# Tuning a nanobody against a Micromonospora carrier domain-containing protein

The target, a carrier domain-containing protein from Micromonospora: MTGLPEPTGLHEPVAAILRDEVLAAVLPGLDVQPTANLFESGADSLALIRLVNRANRVFEVEVDAAAFFQQPTSDVLTRLVVDQLQGGTGPGAAQ

The starting binder, a nanobody of 124 residues: QVQLVESGGGMVQPGGSLRLSCAASGFTYRIFLMSWVRRAPGKGPEWVSTILSELGLTSYADSVKGRFTISRDNAKNTLYLQMNSLKPEDTALYYCTALPYEWIGGKREYLLYWGQGTQVTVSS

Backbone model:
Amino acid sequence: MTGLPEPTGLHEPVAAILRDEVLAAVLPGLDVQPTANLFESGADSLALIRLVNRANRVFEVEVDAAAFFQQPTSDVLTRLVVDQLQGGTGPGAAQ
Amino acid sequence: QVQLVESGGGMVQPGGSLRLSCAASGFTYRIFLMSWVRRAPGKGPEWVSTILSELGLTSYADSVKGRFTISRDNAKNTLYLQMNSLKPEDTALYYCTALPYEWIGGKREYLLYWGQGTQVTVSS
């Protein structure tokens, strides 16, 4: 039976790019679960800012850094990116 | 009309190779990303690989790293998945997905499109 649609949308593709092209670039060698708090895993505030900046550059979005810092996990960063991609109107429409 | 059409599936023995293709047509705007997702019998969907079309950045699920290669021919607007060293656990229906830059009502919209899938069966 092949008629079931894909339920997940953008989360998995975005999570994979964040892991391989954002987390790996900013925090090389840190291999943590998507729910792990990055502060508790050894990242400092500068690293978290670099993660947001790189995610914004890679995905052409403007993630709210304050929202990420409240629970700094890769799952949260993924959700924030996906929300902007699905929410539609980037200020960068002129790119 | 937007279409994604997968092809290249089939039956192979363990250790064999297949190359899947996904032809994209009808997109007015640039495609932002494309992915392969698979669904094995009795299991939910599993993401396999993604490519960001403009940057060329790629990523893979751990279960296929080193064995599968995603690529895209921008001139043909076609996505590929080269699958080597195939295992019985790779048996699944493989779907192509695409996220274009789409303008609706003067705003950019991300709409995720799906193909109907191509069957890959790895068995002796």

The site is largely helical. The target offers nonpolar side chains, including P13, A16, I17, V58, F59 and L85, alongside acidic ones such as E21 and E60. Residues are numbered sequentially along each chain, without an antibody numbering scheme.

All structures and binding effects here are computed rather than measured. Each variant is built on and compared with the parent sequence, meaning the best design so far.

## Contacts across the three binding loops

Q: What is the impact of F32→M on the binder's predicted binding strength?

A: It is essentially unaffected, and the change is not kept. In CDR1, F32 rests against target F59 and L85, and methionine reaches both, so an aromatic ring seems optional here. Binder Y95 and W114 also gain contact with target P5.

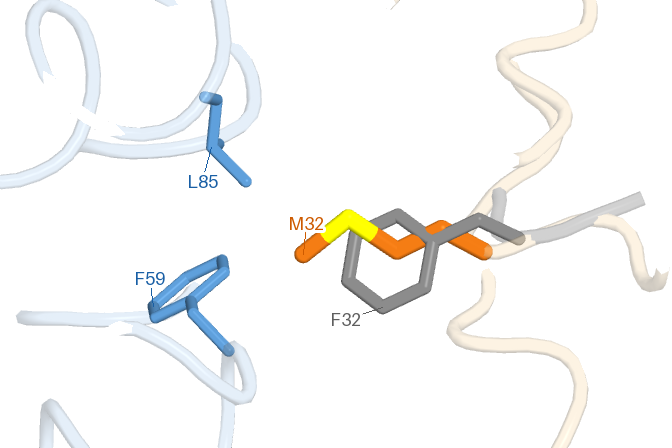
F32→M beside target F59 and L85, with the old side chain in gray, the new one in orange and target residues in blue. The close-ups each come from a single predicted structure, whose polar contacts are dashed; the text counts only contacts that most of the models share.

Q: If Y110→M were adopted, would it be worth keeping?

A: Not especially; predicted binding barely changes, so Y110 stays. Methionine preserves this CDR3 position's contact with target L85 and adds Q86, suggesting that another sizeable nonpolar group can cover the same surface.

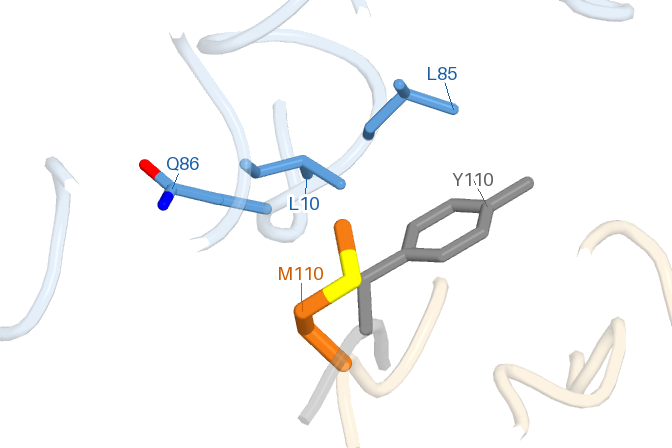
Y110→M with target L10, L85 and Q86.

Q: Does S59→F weaken binding?

A: Yes, it is predicted to, and S59 stays. This small CDR2 residue lies against target A16 and I17. With phenylalanine, the complex cannot be modelled reliably, perhaps because the ring disturbs serine's close fit against the helix.

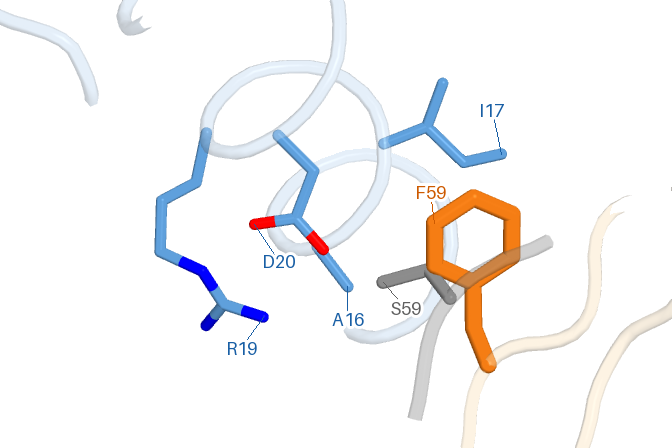
S59→F with target A16, I17, R19 and D20.

Q: How does T58→I affect binding strength?

A: Predicted strength stays about level, and the parent sequence stands. Either side chain at this CDR2 position only grazes target E21, so the added hydrophobicity has little to work on. Elsewhere, binder Y110 picks up target L10.

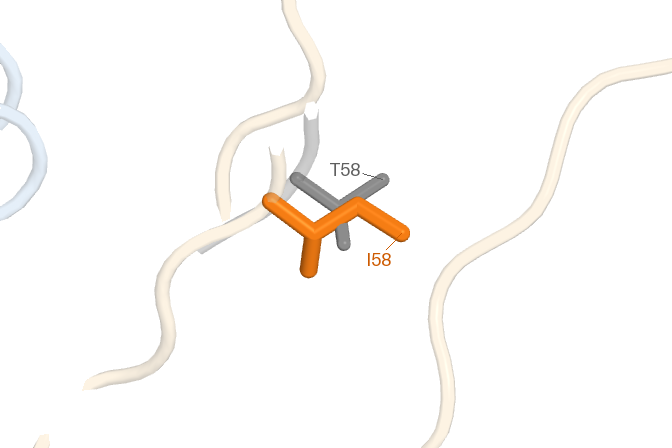
T58→I, with no target residue near enough to draw.

Q: Would L112→P be worth keeping for binding purposes?

A: Not especially; computed binding hardly moves, and L112 stays. Neither residue at this CDR3 position touches the target consistently. New contacts from binder P45 to target T8 and binder W114 to target P5 bring no evident advantage.

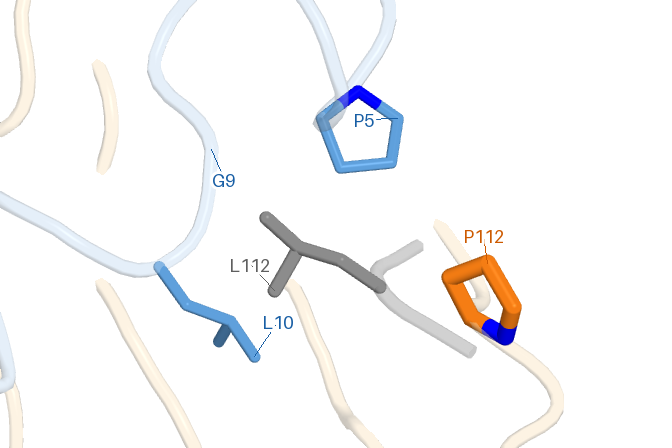
L112→P with target P5, G9 and L10.

Q: Do S59→K, Y101→W and L112→I together weaken binding?

A: Yes, in the prediction they do, and all are dropped. In the parent sequence, S59 meets target A16 and I17, CDR3's Y101 brushes target E60, and L112 has no regular partner. The variant has no trustworthy bound arrangement. Replacing S59 is again a suspect, but the effects cannot be separated.

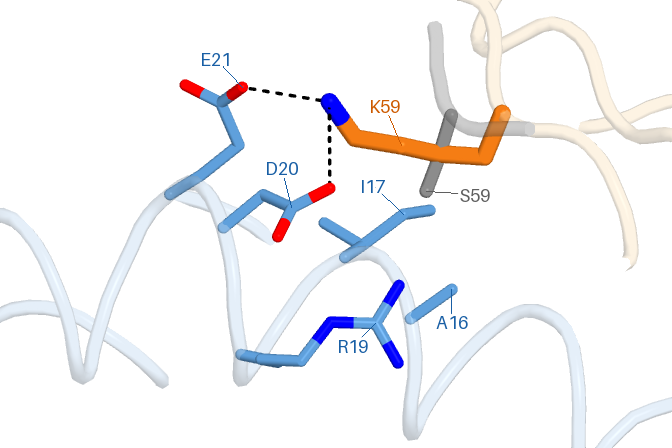
S59→K with target A16, I17, R19, D20 and E21.

Q: What is the impact of combining L57→S, S59→Y and R108→I?

A: Predicted binding strength decreases, so none is kept. The changes replace CDR2 residues that touch target E21, A16 and I17, and remove the CDR3 charge that pairs with target E60. Any of these could matter, and the binder's placement is too uncertain to show new contacts.

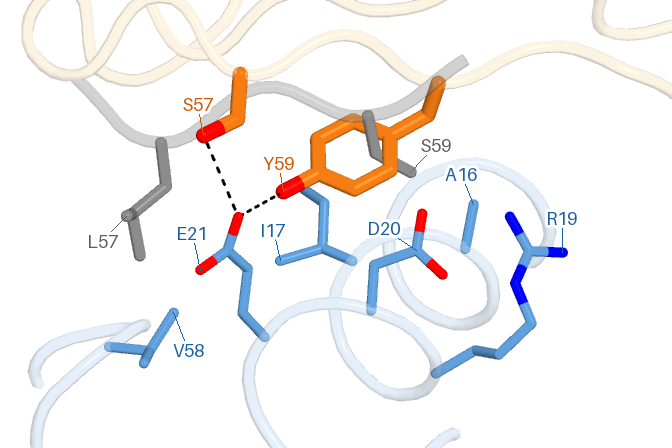
S59→Y and L57→S with target A16, I17, R19, D20, E21 and V58.

Q: If L111→I were adopted, would it be worth keeping?

A: Yes, predicted binding improves, and this variant becomes the parent sequence. Neither isomer holds a target contact, but their CDR3 neighbours rearrange. Binder R108 gains contact with target L85 and a backbone-to-backbone hydrogen bond with target G88, while binder Y110 trades target L85 for L10. Isoleucine branches closer to the backbone and may act by reshaping the loop.

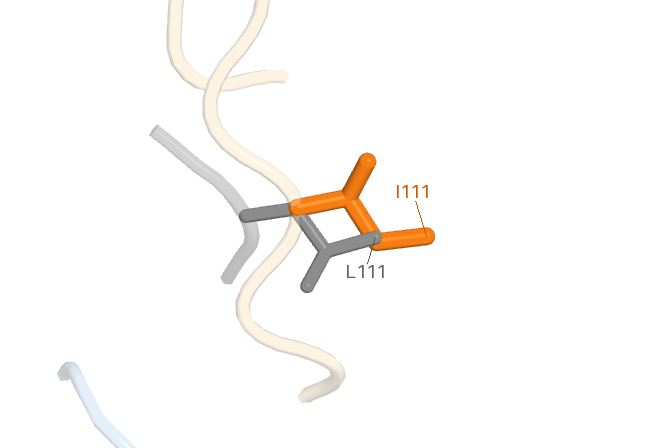
L111→I, with no target residue close enough to show.

## CDR2 and its neighbours

Q: Does T50→Y weaken binding?

A: Yes, predicted binding falls sharply, and T50 stays. This CDR2 threonine sits against target P13, whereas the tyrosine variant finds no dependable placement. A large ring probably has too little room against the helix.

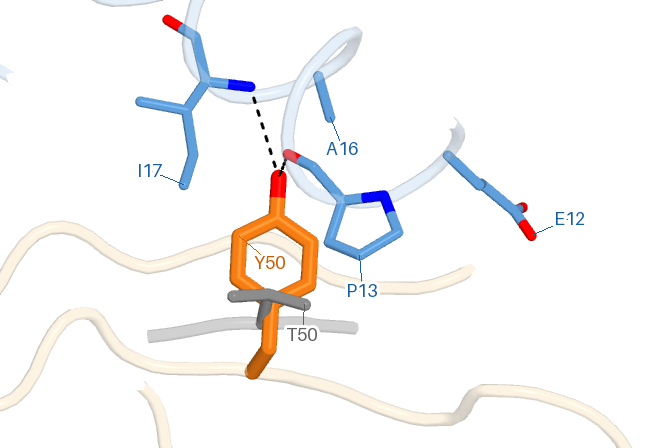
T50→Y with target E12, P13, A16 and I17.

Q: What do L52→I, L55→S and P100→A together do to binding strength?

A: It is predicted to stay about the same, so none is carried forward. I52 keeps leucine's contact with target I17, S55 loses target V58, and CDR3 position 100 has no steady partner either way. Binder Y110 takes target L85 back from R108, and binder Y101 stops packing against target E60. A neutral total could hide offsetting effects.

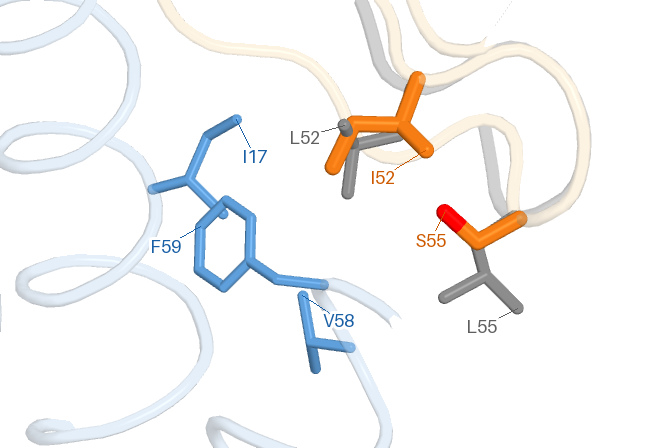
L52→I and L55→S with target I17, V58 and F59.

Q: Would L33→M, E54→D and E102→R be worth adopting together?

A: Yes, modelled binding improves, and all three enter the parent sequence. Their own contacts explain little: M33 in CDR1 only skims target L10 and L85, D54 in CDR2 still puts a negative charge near target E60, and R102 in CDR3 makes no lasting contact.

The binder shifts, however, and its F32, L52 and L99 gain target E60, V58 and L85, respectively. Binder W103 leaves target G90, and binder R108 loses target L85 and G88. A more positive binder may suit this acidic site, but no single change can take the credit.

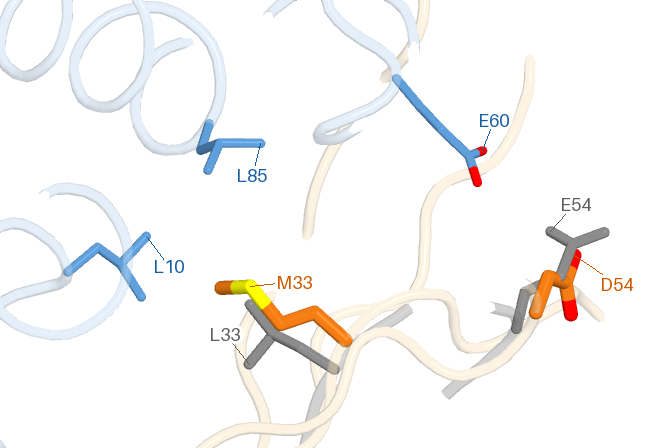
L33→M and E54→D with target L10, E60 and L85.

## The nonpolar patch and the acidic loop

Q: Does combining R30→K, F32→S and Y110→S weaken binding?

A: Yes, it is expected to, and the variant is set aside. K30 in CDR1 preserves a salt bridge to target E60. But S32 only grazes E60, where F32 covers target F59, E60 and L85. S110 touches target Q86, giving up tyrosine's packing against Q84 and L85 and its hydrogen bond to the E60 backbone.

The binder moves, and its R108 gains target L85 but loses a salt bridge to E62, while its Y101 loses a hydrogen bond to target E60. Shrinking the two large side chains is the likeliest cause.

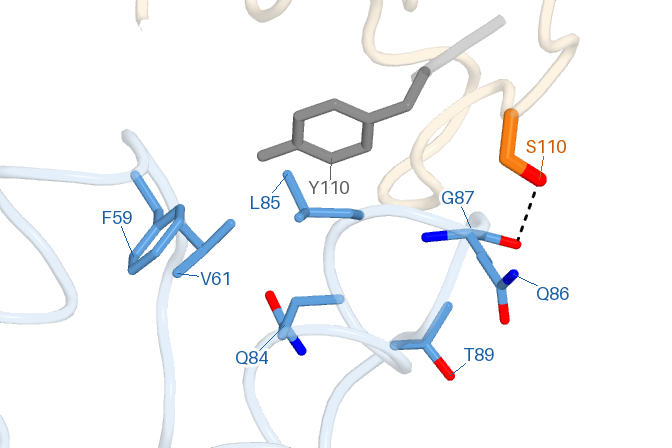
Y110→S with nearby target residues, including V61, Q84, L85 and Q86.

Q: What is the impact of Y113→I?

A: Predicted binding strength decreases, so Y113 stays. Neither residue at this CDR3 position steadily contacts the target, yet the binder shifts. Its R108 switches salt bridges from target E62 to E60, its Y101 and Y110 lose packing against target E60 and Q84, and its W114 gains target P5. Y113 may support the loop's shape from within.

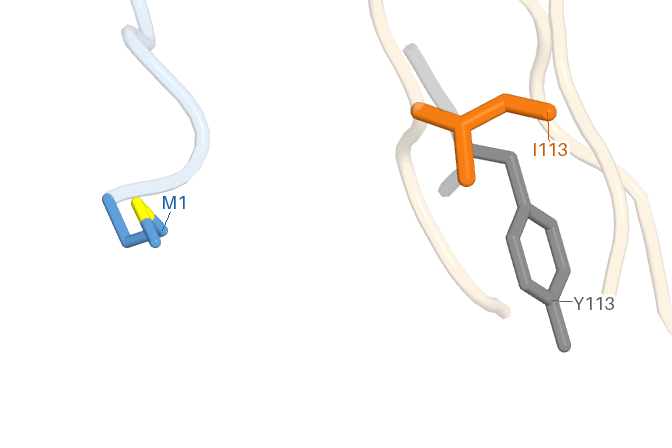
Y113→I with target M1.

Q: If L52→W were adopted, would it be worth keeping?

A: No, predicted binding declines steeply. Leucine touches target I17 and V58, while tryptophan reaches V14, I17, F59 and L85. As the binder repositions, its M33 gains target L10, but its L99 loses target L85 and its Y101 loses both packing and hydrogen bonding with target E60. The bulky ring appears to win its contacts at CDR3's expense.

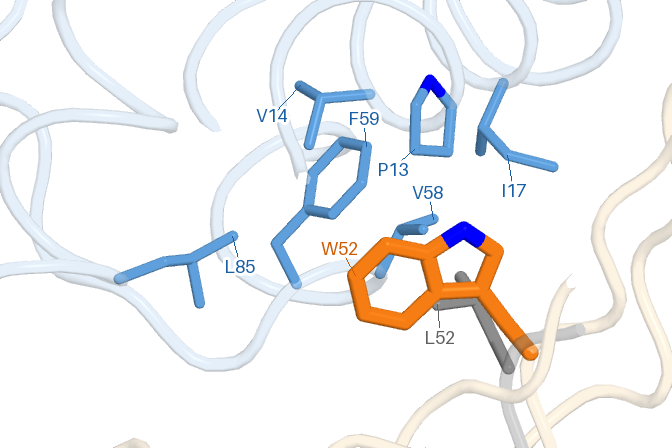
L52→W with target P13, V14, I17, V58, F59 and L85.

Q: Do M33→L, L55→G and R108→K weaken binding?

A: Yes, computed binding is weaker, and none is kept. L33 loses methionine's faint contacts, and G55 has no side chain to lay against target V58. K108 retains the hydrogen bond to the target E60 backbone but loses the E62 salt bridge. In the shifted complex, binder Y101 also lets go of target E60, and a new hydrogen bond from binder S59 to target D20 apparently cannot compensate.

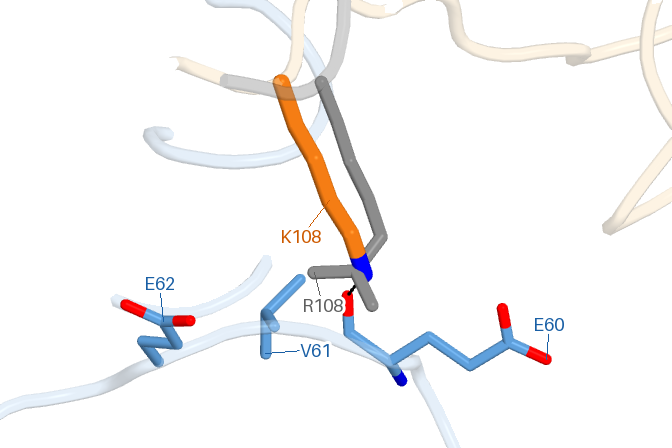
R108→K with target E60, V61 and E62.

Q: How do L52→I, L55→S and R108→K affect binding strength?

A: It decreases in the prediction, so the parent sequence stands. I52 keeps target I17 and exchanges V58 for F59, while S55 loses V58. K108 keeps the backbone hydrogen bond but pairs with target E60 instead of E62. Binder F32, Y101 and Y110 each lose some packing.

The first two changes also appear in an earlier neutral variant, which casts suspicion on lysine, whose tip offers fewer hydrogen bonds than arginine's. The backgrounds differ, so this remains an inference.

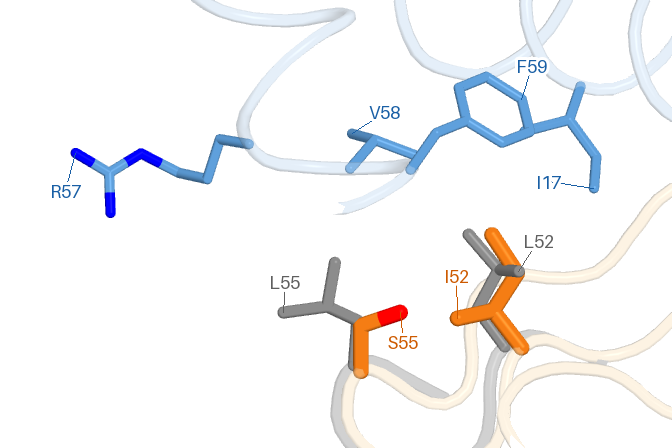
L52→I and L55→S with target I17, R57, V58 and F59.

Q: Would M33→D, S59→G and R108→F be worth keeping?

A: No, predicted binding declines greatly, and no reliable complex emerges. Aspartate puts a charge at a position near nonpolar target L10 and L85. Glycine removes the serine side chain beside target I17, and phenylalanine cannot reproduce arginine's polar bonds to target E60 and E62. Each could contribute.

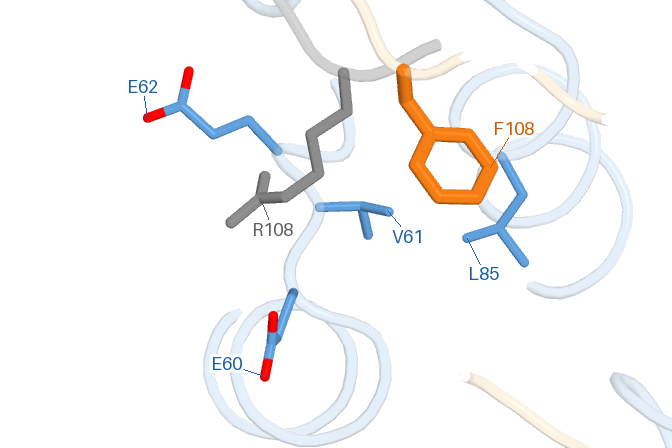
R108→F with target E60, V61, E62 and L85.

## CDR2 against the target helices

Q: Does L57→I weaken binding?

A: No, it strengthens predicted binding and joins the parent sequence. Leucine touches target E21 and V58, whereas isoleucine touches I17 and E21. Binder M33 also gains target F59. With size unchanged, the different branching probably fits this surface better.

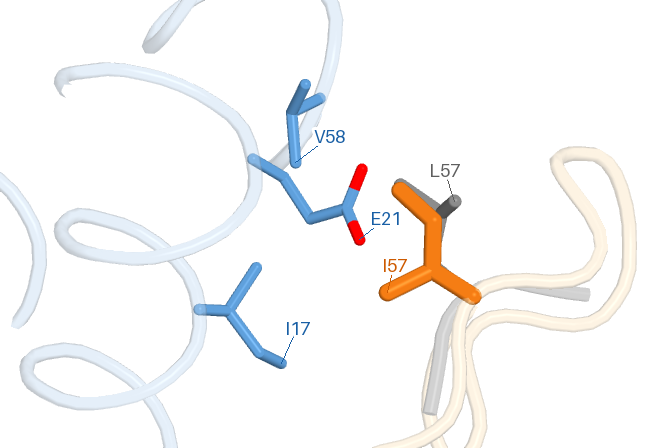
L57→I with target I17, E21 and V58.

Q: What is the impact of L52→I on its own?

A: Predicted binding strength increases, and the change is kept. The binder shifts, and position 52 moves from target I17 and V58 to V58 and F59. Isoleucine seems to suit this nonpolar patch without tryptophan's bulk. In earlier variants, its companion changes may mask the benefit, or the benefit may depend on binder I57.

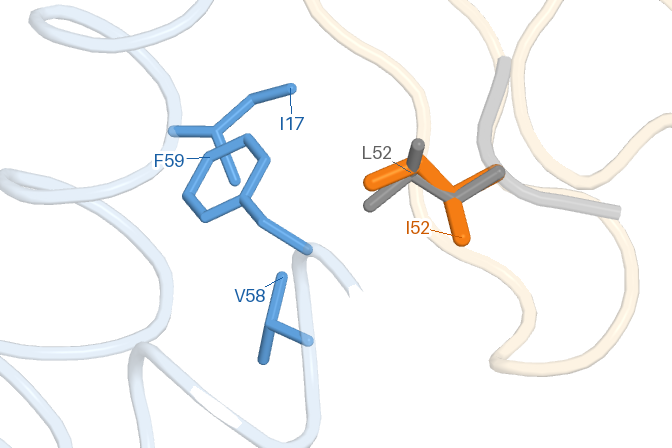
L52→I with target I17, V58 and F59.

## The whole interface

The best design carries L33→M, L52→I, E54→D, L57→I, E102→R and L111→I. It has a confidently modelled interface and is predicted to bind far better than the starting nanobody.

Its sequence: QVQLVESGGGMVQPGGSLRLSCAASGFTYRIFMMSWVRRAPGKGPEWVSTIISDLGITSYADSVKGRFTISRDNAKNTLYLQMNSLKPEDTALYYCTALPYRWIGGKREYILYWGQGTQVTVSS

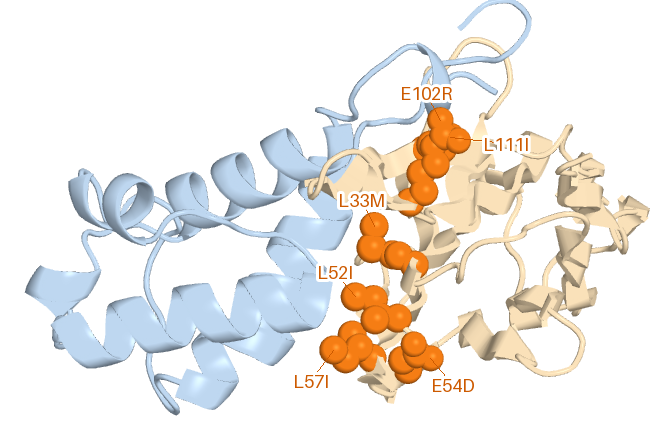
The final complex, with the target in pale blue, the binder in pale orange and side chains that differ from the start as orange spheres.

The predictions favor medium-sized nonpolar side chains over target I17, V58 and F59, particularly isoleucine at binder positions 52 and 57, with L55 and M33 alongside. Binder positions 32 and 110 appear to need substantial packing surface, supplied by aromatic rings or, in the starting background, methionine. Framework W47 lies against target E12, P13 and A16, though its role is untested.

At the acidic loop, the favored designs retain binder R30, Y101, R108 and Y110 for salt bridges and hydrogen bonds around target E60 and E62. They also keep I111 and Y113, which seem to help indirectly through CDR3's shape.

The predictions argue against large rings at binder positions 50, 52 and 59. Less certainly, since the evidence comes from combined changes, they also discourage other replacements of S59, giving up R108, or shrinking positions 32 and 110 to serine.